# Redesigning a nanobody against a DUF721 protein

The target is a DUF721 domain-containing protein from a Saprospiraceae bacterium.

Target sequence: MKKNNEQKLNEILAEFKNQKQLKSNLIKKDIMQAWENIFGDFIKSYTLELRYIDNTVIVKLNSSSLKKELMMNRQKILDQLRQRLPELKIHDIEIR

Starting nanobody, numbered sequentially rather than by an antibody scheme: EVQLAESGGGLVEPGGSLRLSCAASGRTFSKLIMGWGRQAPGKQRELVATIDSSGSTHYVDSVKGRFTISRDNAKNTVYLQMNSLKPEDTAVYYCNALRLTPDLRLQDSWGQGTQVTVSS

In silico complex, binder last:
Amino acid sequence: MKKNNEQKLNEILAEFKNQKQLKSNLIKKDIMQAWENIFGDFIKSYTLELRYIDNTVIVKLNSSSLKKELMMNRQKILDQLRQRLPELKIHDIEIR
Amino acid sequence: EVQLAESGGGLVEPGGSLRLSCAASGRTFSKLIMGWGRQAPGKQRELVATIDSSGSTHYVDSVKGRFTISRDNAKNTVYLQMNSLKPEDTAVYYCNALRLTPDLRLQDSWGQGTQVTVSS
Repeated sequence: MKKNNEQKLNEILAEFKNQKQLKSNLIKKDIMQAWENIFGDFIKSYTLELRYIDNTVIVKLNSSSLKKELMMNRQKILDQLRQRLPELKIHDIEIR
Repeated sequence: EVQLAESGGGLVEPGGSLRLSCAASGRTFSKLIMGWGRQAPGKQRELVATIDSSGSTHYVDSVKGRFTISRDNAKNTVYLQMNSLKPEDTAVYYCNALRLTPDLRLQDSWGQGTQVTVSS
């Protein structure tokens, strides 16, 4: 059965959205791996969420005292992420 | 360096309760992030409860409402009160201590473990 032009456009738009989501997930995996390489694998147990939006890494932690310590080292962490993932051109990190 | 010794494990019927204790030795217990992990047979160890130096706690969903972590800084001890135990809670339970080094490395310490078995 031939698809009309509207059906073809809708399928193209759906595939574009799927590819964008897959790329975003792969980027998050790369950042999460770098995150673990900086601190050690155990940091994963304290990391509730990691997102990458507008060249900014956003990390949510489950510990207020760990958040405070990482915020005091924010620039060092950012430099380490940039060094490990230069292709992403990470601009900033937010530790929530 | 922190050394950790767990106690309080045992065999209990479903719906029962146990209280685990972890004695910590070494410097600055009150500044450490403390926790409890568990490892069931054939599975990876998972952290189930944490309590940080500010007293802030976090639990995984599978134990929330049933387990309570607490700490006594005067006795260098952390506790896990486990209520409404289920067979799936059967595991070796490990005490955990964590600090961040100036080099941005997490230094974690684990105890030897205490067996908790929930079975009729």

Every structure and binding effect described here is a computational prediction, not a measurement.

## L104E

What happens when glutamate replaces the binder's Leu104 in CDR3?

Result: The predicted effect is strongly negative. Leucine rests against the target's Ile38, Phe39, Asn73, Lys76 and Ile77, while the variant has no reliable docking position. Burying a charge in this largely hydrophobic patch is probably costly.

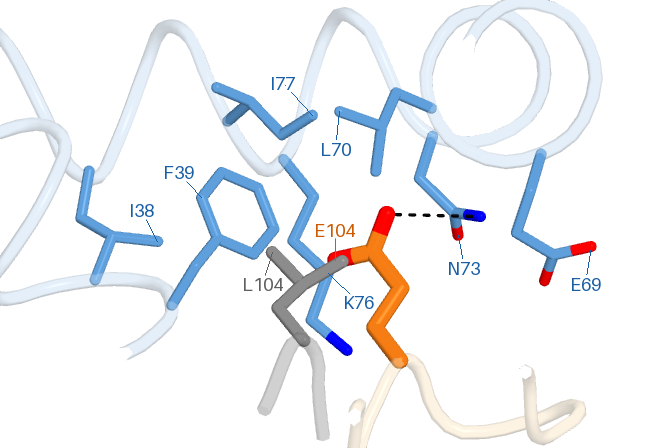
L104E near target Ile38, Phe39 and Lys76, with the old side chain gray, the new one orange and target residues blue. In every panel, a dashed line is a polar contact in that particular model; the description keeps to bonds found in a majority of the models.

## L104R

How does the opposite charge fare at the same position?

Result: Again the predicted effect is strongly negative, and the binding geometry is uncertain. The patch seems to disfavor either charge.

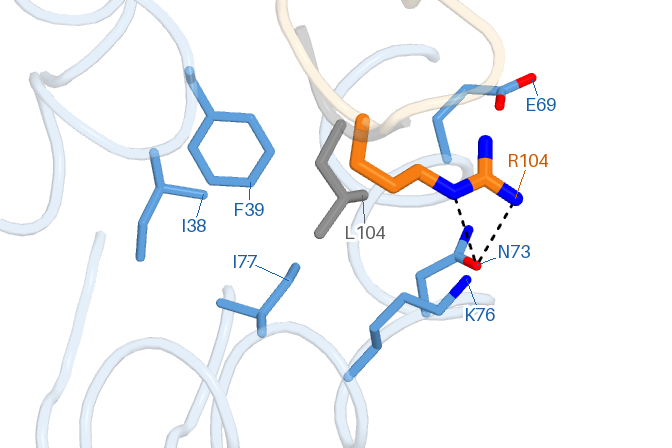
L104R beside target Ile38, Phe39 and Lys76.

## L100V

What does shortening CDR3's Leu100 to valine do?

Result: It has a negative predicted effect. Leucine touches target Phe39, Glu69 and Leu70. Valine may not reach as far, though the modelled complex is too uncertain to tell.

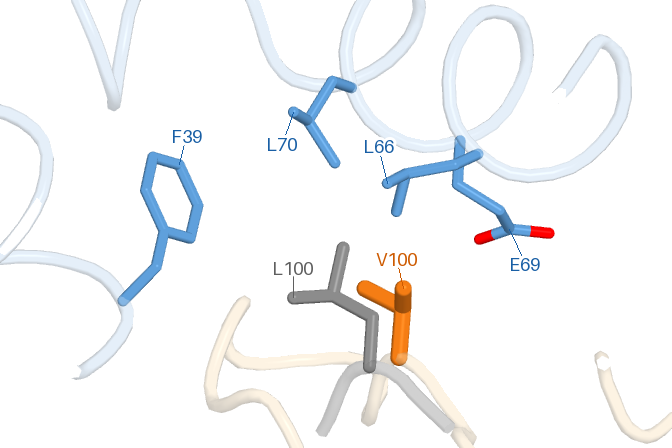
L100V with target Phe39, Glu69 and Leu70.

## I33V + T50I + L98K

What follows from one replacement in each CDR?

Result: The predicted effect is very negative, with no dependable placement of the binder. All three original residues contact target Tyr46, with Ile33 also touching target Leu66 and Leu98 touching target Phe42. Disturbing this aromatic surface is a plausible cause, but no replacement can be singled out.

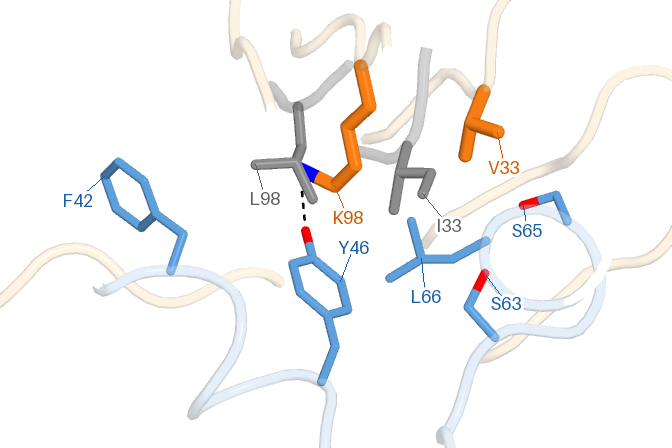
I33V and L98K around target Phe42, Tyr46 and Leu66.

## L106M

How does methionine compare with Leu106 in CDR3?

Result: The predicted effect is positive. Methionine keeps the backbone hydrogen bond to target Phe39 and the packing against Phe39 and Ile43, while also reaching the target's Phe42, Tyr46 and Leu66. Its flexible chain may fill this hollow better. Binder Ser53 also gains a hydrogen bond to target Ser65. This design becomes the current lead.

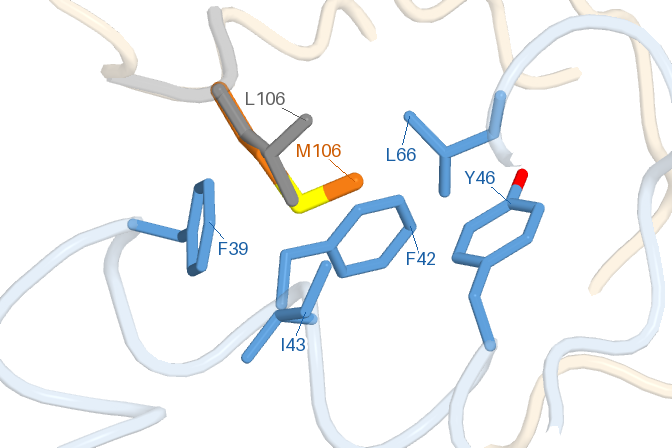
L106M among target Phe39, Phe42, Ile43, Tyr46 and Leu66.

## I33P + S56G + L104F

What if proline enters CDR1, glycine CDR2 and phenylalanine CDR3?

Result: A large negative effect is predicted, and no trustworthy complex emerges. Binder Ser56 only grazes target Ser64, but Ile33 and Leu104 both make hydrophobic contacts. Proline might distort its loop, or phenylalanine might crowd the patch around target Ile38.

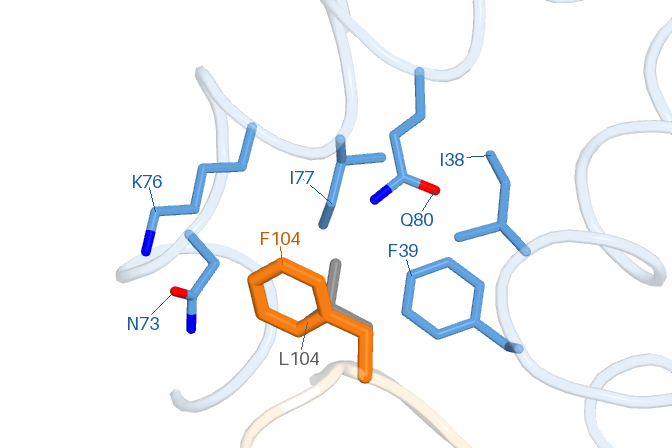
L104F near target Ile38, Phe39 and Lys76.

## S54D

What does aspartate do in place of CDR2's Ser54?

Result: The predicted effect is strongly negative. Serine only brushes target Ser64 and Ser65, whereas aspartate hydrogen-bonds to Ser64, and binder Ile33 gains contact with target Ser65. These contacts do not explain the decline.

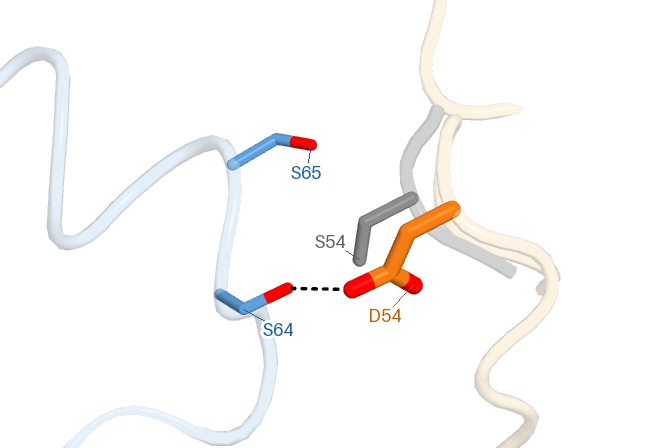
S54D beside target Ser64 and Ser65.

## N96Y + L104M + D108G

How does CDR3 respond to tyrosine, methionine and glycine together?

Result: Their predicted effect is strongly negative. Binder Tyr96 retains asparagine's contact with target Phe42 and adds packing and a hydrogen bond to target Tyr46, which binder Leu47 stops touching. Binder Met104 trades target Ile38 for Ile77, and Gly108 gives up aspartate's contact with target Phe42. The losses may outweigh the gains.

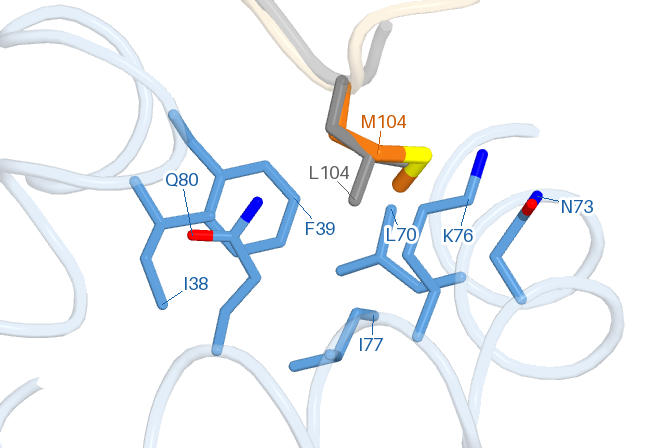
L104M with target Ile38, Phe39 and Ile77.

## S56Q + D108S

What comes of lengthening CDR2's residue 56 while removing CDR3's charge at 108?

Result: The predicted effect is positive. Where serine hardly reaches the target, Gln56 packs against target Ser63 and hydrogen-bonds to both the side chain and backbone of target Ser64. Binder Ser108 still touches target Phe42. Binder Asp52 adds a hydrogen bond to target Ser65, although Leu47 loses target Tyr46.

The richer polar network may be responsible, but the replacements are not tested separately. Both join L106M in the current lead.

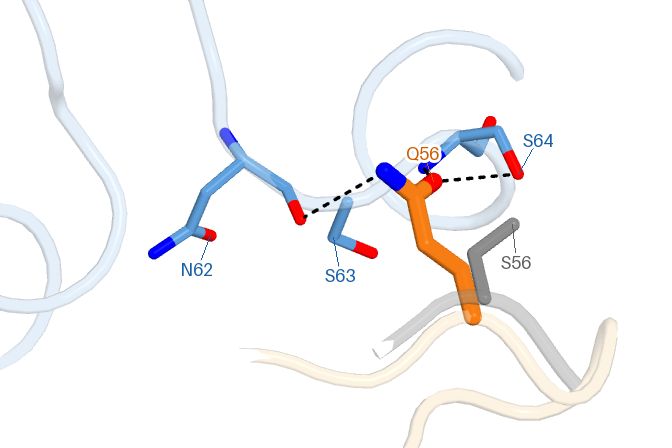
S56Q next to target Asn62, Ser63 and Ser64.

## T50M + S54Y + M106F

What do bulkier residues at two CDR2 positions and one CDR3 position bring?

Result: The predicted effect is very negative. Binder Met50 adds contact with target Ser63, and Tyr54 hydrogen-bonds to target Lys68. However, binder Phe106 lacks methionine's backbone bond to target Phe39 and its packing against target Phe42 and Tyr46. The binder's Leu47 and Asn96 also lose target Phe42, suggesting that the added bulk unseats this part of the interface.

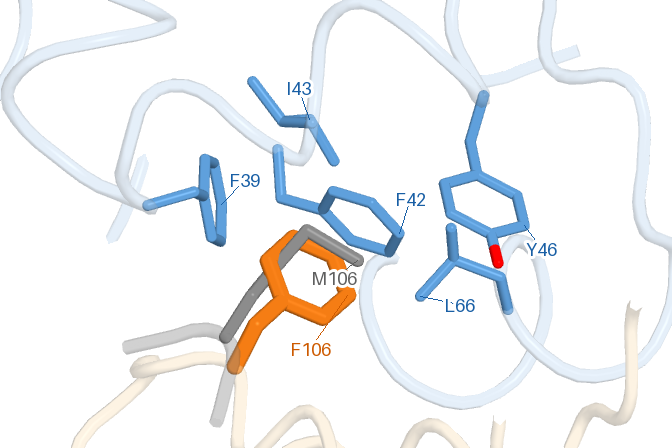
M106F among target Phe39, Phe42 and Tyr46.

## S54D + N96M + M106L

What if aspartate returns at 54, now with methionine at 96 and leucine restored at 106?

Result: Together they have a positive predicted effect. Binder Asp54 hydrogen-bonds to target Ser64, packs against Ser65 and forms a salt bridge with target Lys68. Binder Met96 touches target Phe42 more lightly than asparagine does. Binder Leu106 keeps its backbone bond but no longer packs against target Phe39 or Tyr46.

The salt bridge, absent in the earlier S54D design, suggests that aspartate's value depends on its surroundings, though credit cannot be divided. This is now the current lead, with S56Q and D108S retained.

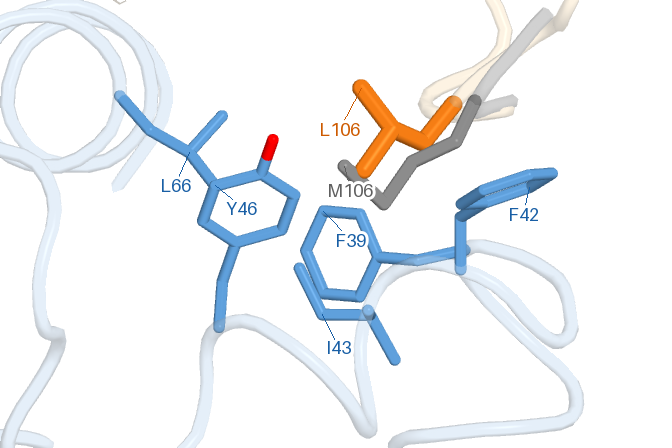
M106L with target Phe39, Phe42, Ile43 and Leu66.

## L104G + R105P + L106I

What happens when three consecutive CDR3 residues change?

Result: The predicted effect is strongly negative, and the binder's placement is unresolved. In the current lead, Leu104 and Leu106 supply hydrophobic packing, Arg105 hydrogen-bonds to the backbone of target Asn37 and Ile38, and Leu106 to that of target Phe39. Glycine removes a side chain, proline cannot donate hydrogen bonds, and isoleucine branches differently, so any could contribute.

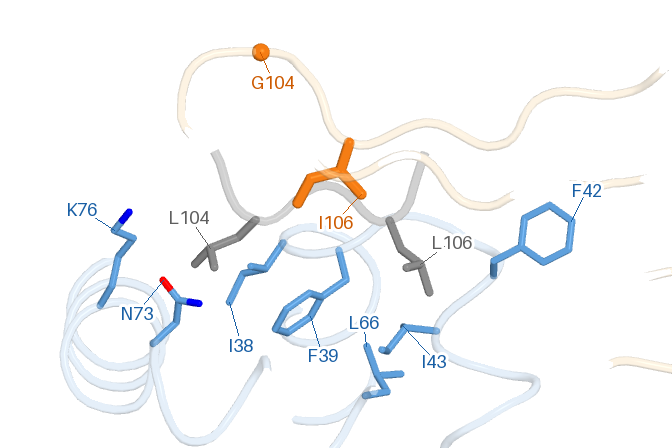
L106I and L104G, overlaid on the earlier design's pose, near target Ile38, Phe39 and Ile43.

## T28D + M96N

What is the effect of aspartate at CDR1 position 28 with asparagine back at 96?

Result: The predicted effect is roughly neutral. Neither residue at 28 holds a stable target contact. Binder Asn96 packs more fully against target Phe42, while other contacts come and go. Methionine appears dispensable here, but the current lead stands.

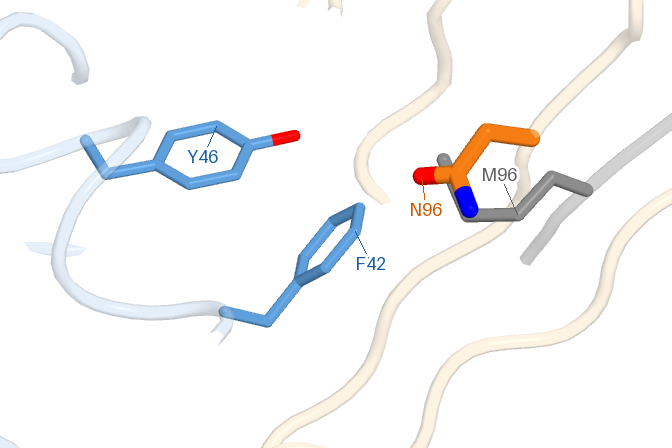
M96N near target Phe42 and Tyr46.

## D103N

What does neutralizing CDR3's Asp103 do?

Result: Essentially no change is predicted. Aspartate makes no lasting contact and asparagine only skims target Ile38, so this charge probably matters little. The replacement is not kept.

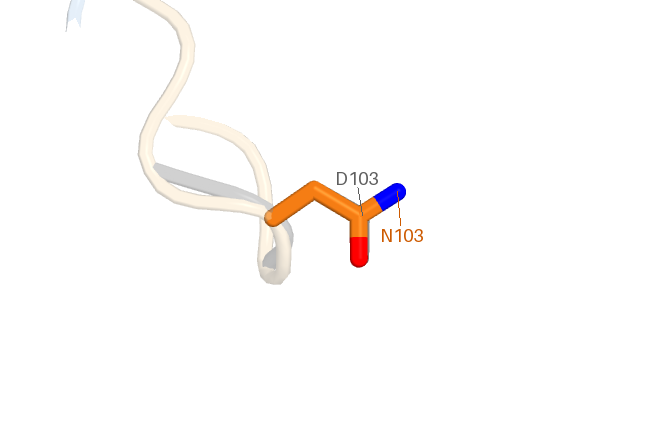
D103N, with no target residue close enough to be drawn.

## D54G + L104I

How do glycine at binder position 54 and isoleucine at 104 perform?

Result: The predicted effect is strongly negative. Glycine forfeits all of aspartate's contacts, including the salt bridge to target Lys68, and binder Ser53 loses its backbone bond to target Ser65. Isoleucine keeps most of leucine's neighbors but misses target Phe39. Either replacement could account for the drop.

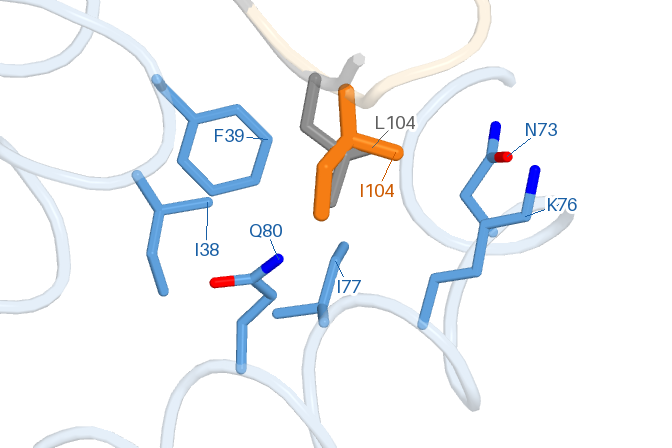
L104I beside target Ile38, Phe39 and Ile77.

## Q56T

How does threonine compare with CDR2's Gln56?

Result: Its predicted effect is very negative. Glutamine hydrogen-bonds to the backbone of target Asn62 and Ser64, which threonine scarcely reaches. Binder His58 gains a bond to target Asn62, but binder Ser53 and Asp54 lose contacts with target Ser65. Glutamine's length seems to steady the whole loop.

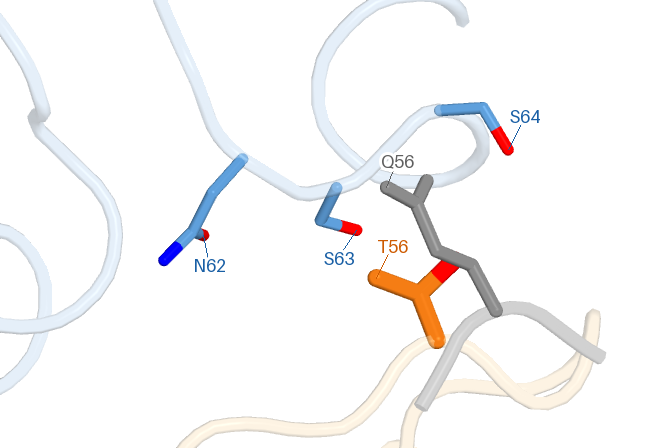
Q56T alongside target Asn62, Ser63 and Ser64.

## L98K

What does lysine at CDR3 position 98 do on its own?

Result: A large negative effect is predicted. Leucine packs against target Phe42 and Tyr46, but lysine keeps only Phe42. The binder's Asp52 and Ser53 also lose hydrogen bonds in the target's Ser64–Ser65 region. A charge on this aromatic surface probably shifts the binder, which may also help explain the earlier design containing L98K.

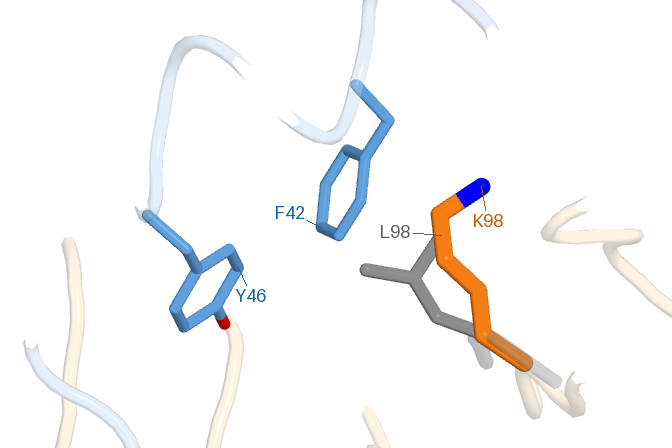
L98K against target Phe42 and Tyr46.

## The best design

The best design carries S54D + S56Q + N96M + D108S. Its predicted improvement over the start is large, and its modelled interface is moderately confident.

Final sequence: EVQLAESGGGLVEPGGSLRLSCAASGRTFSKLIMGWGRQAPGKQRELVATIDSDGQTHYVDSVKGRFTISRDNAKNTVYLQMNSLKPEDTAVYYCMALRLTPDLRLQSSWGQGTQVTVSS

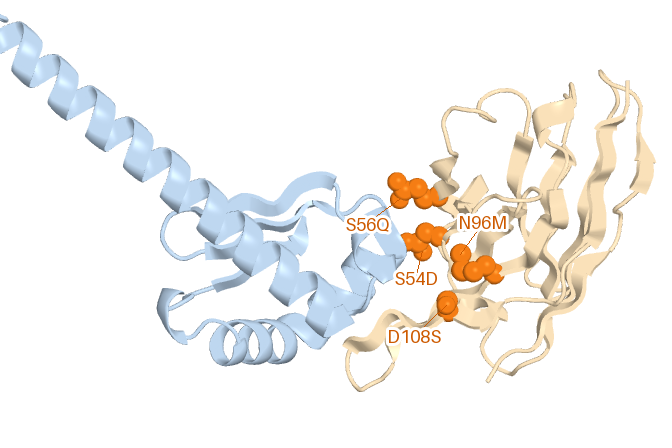
The final complex, with the target pale blue, the binder pale orange and side chains that differ from the start as orange spheres.

## What this target wants

The predictions favor hydrophobic CDR3 side chains against the target's helices: leucine at 98 for target Phe42 and Tyr46, at 100 for Phe39 and Leu70, and at 104 for Ile38, Phe39 and Ile77. Binder position 106 suits leucine or methionine, with its backbone bonded to target Phe39. The binder's Ile33, Leu47 and Trp110 add packing, while Pro102 and Arg105 contribute hydrogen bonds.

In CDR2, the predictions favor polar residues facing the target's Asn62–Ser65 stretch: Asp52, Ser53 and the long-reaching Gln56. Binder Asp54 is favored only in the setting where it also reaches target Lys68.

They disfavor charges at binder positions 98 and 104 and shorter side chains at 56 and 100. Every design that changes Leu104 fares much worse, though several carry other replacements too. Binder positions 28 and 103 appear more forgiving, as does the choice between asparagine and methionine at 96.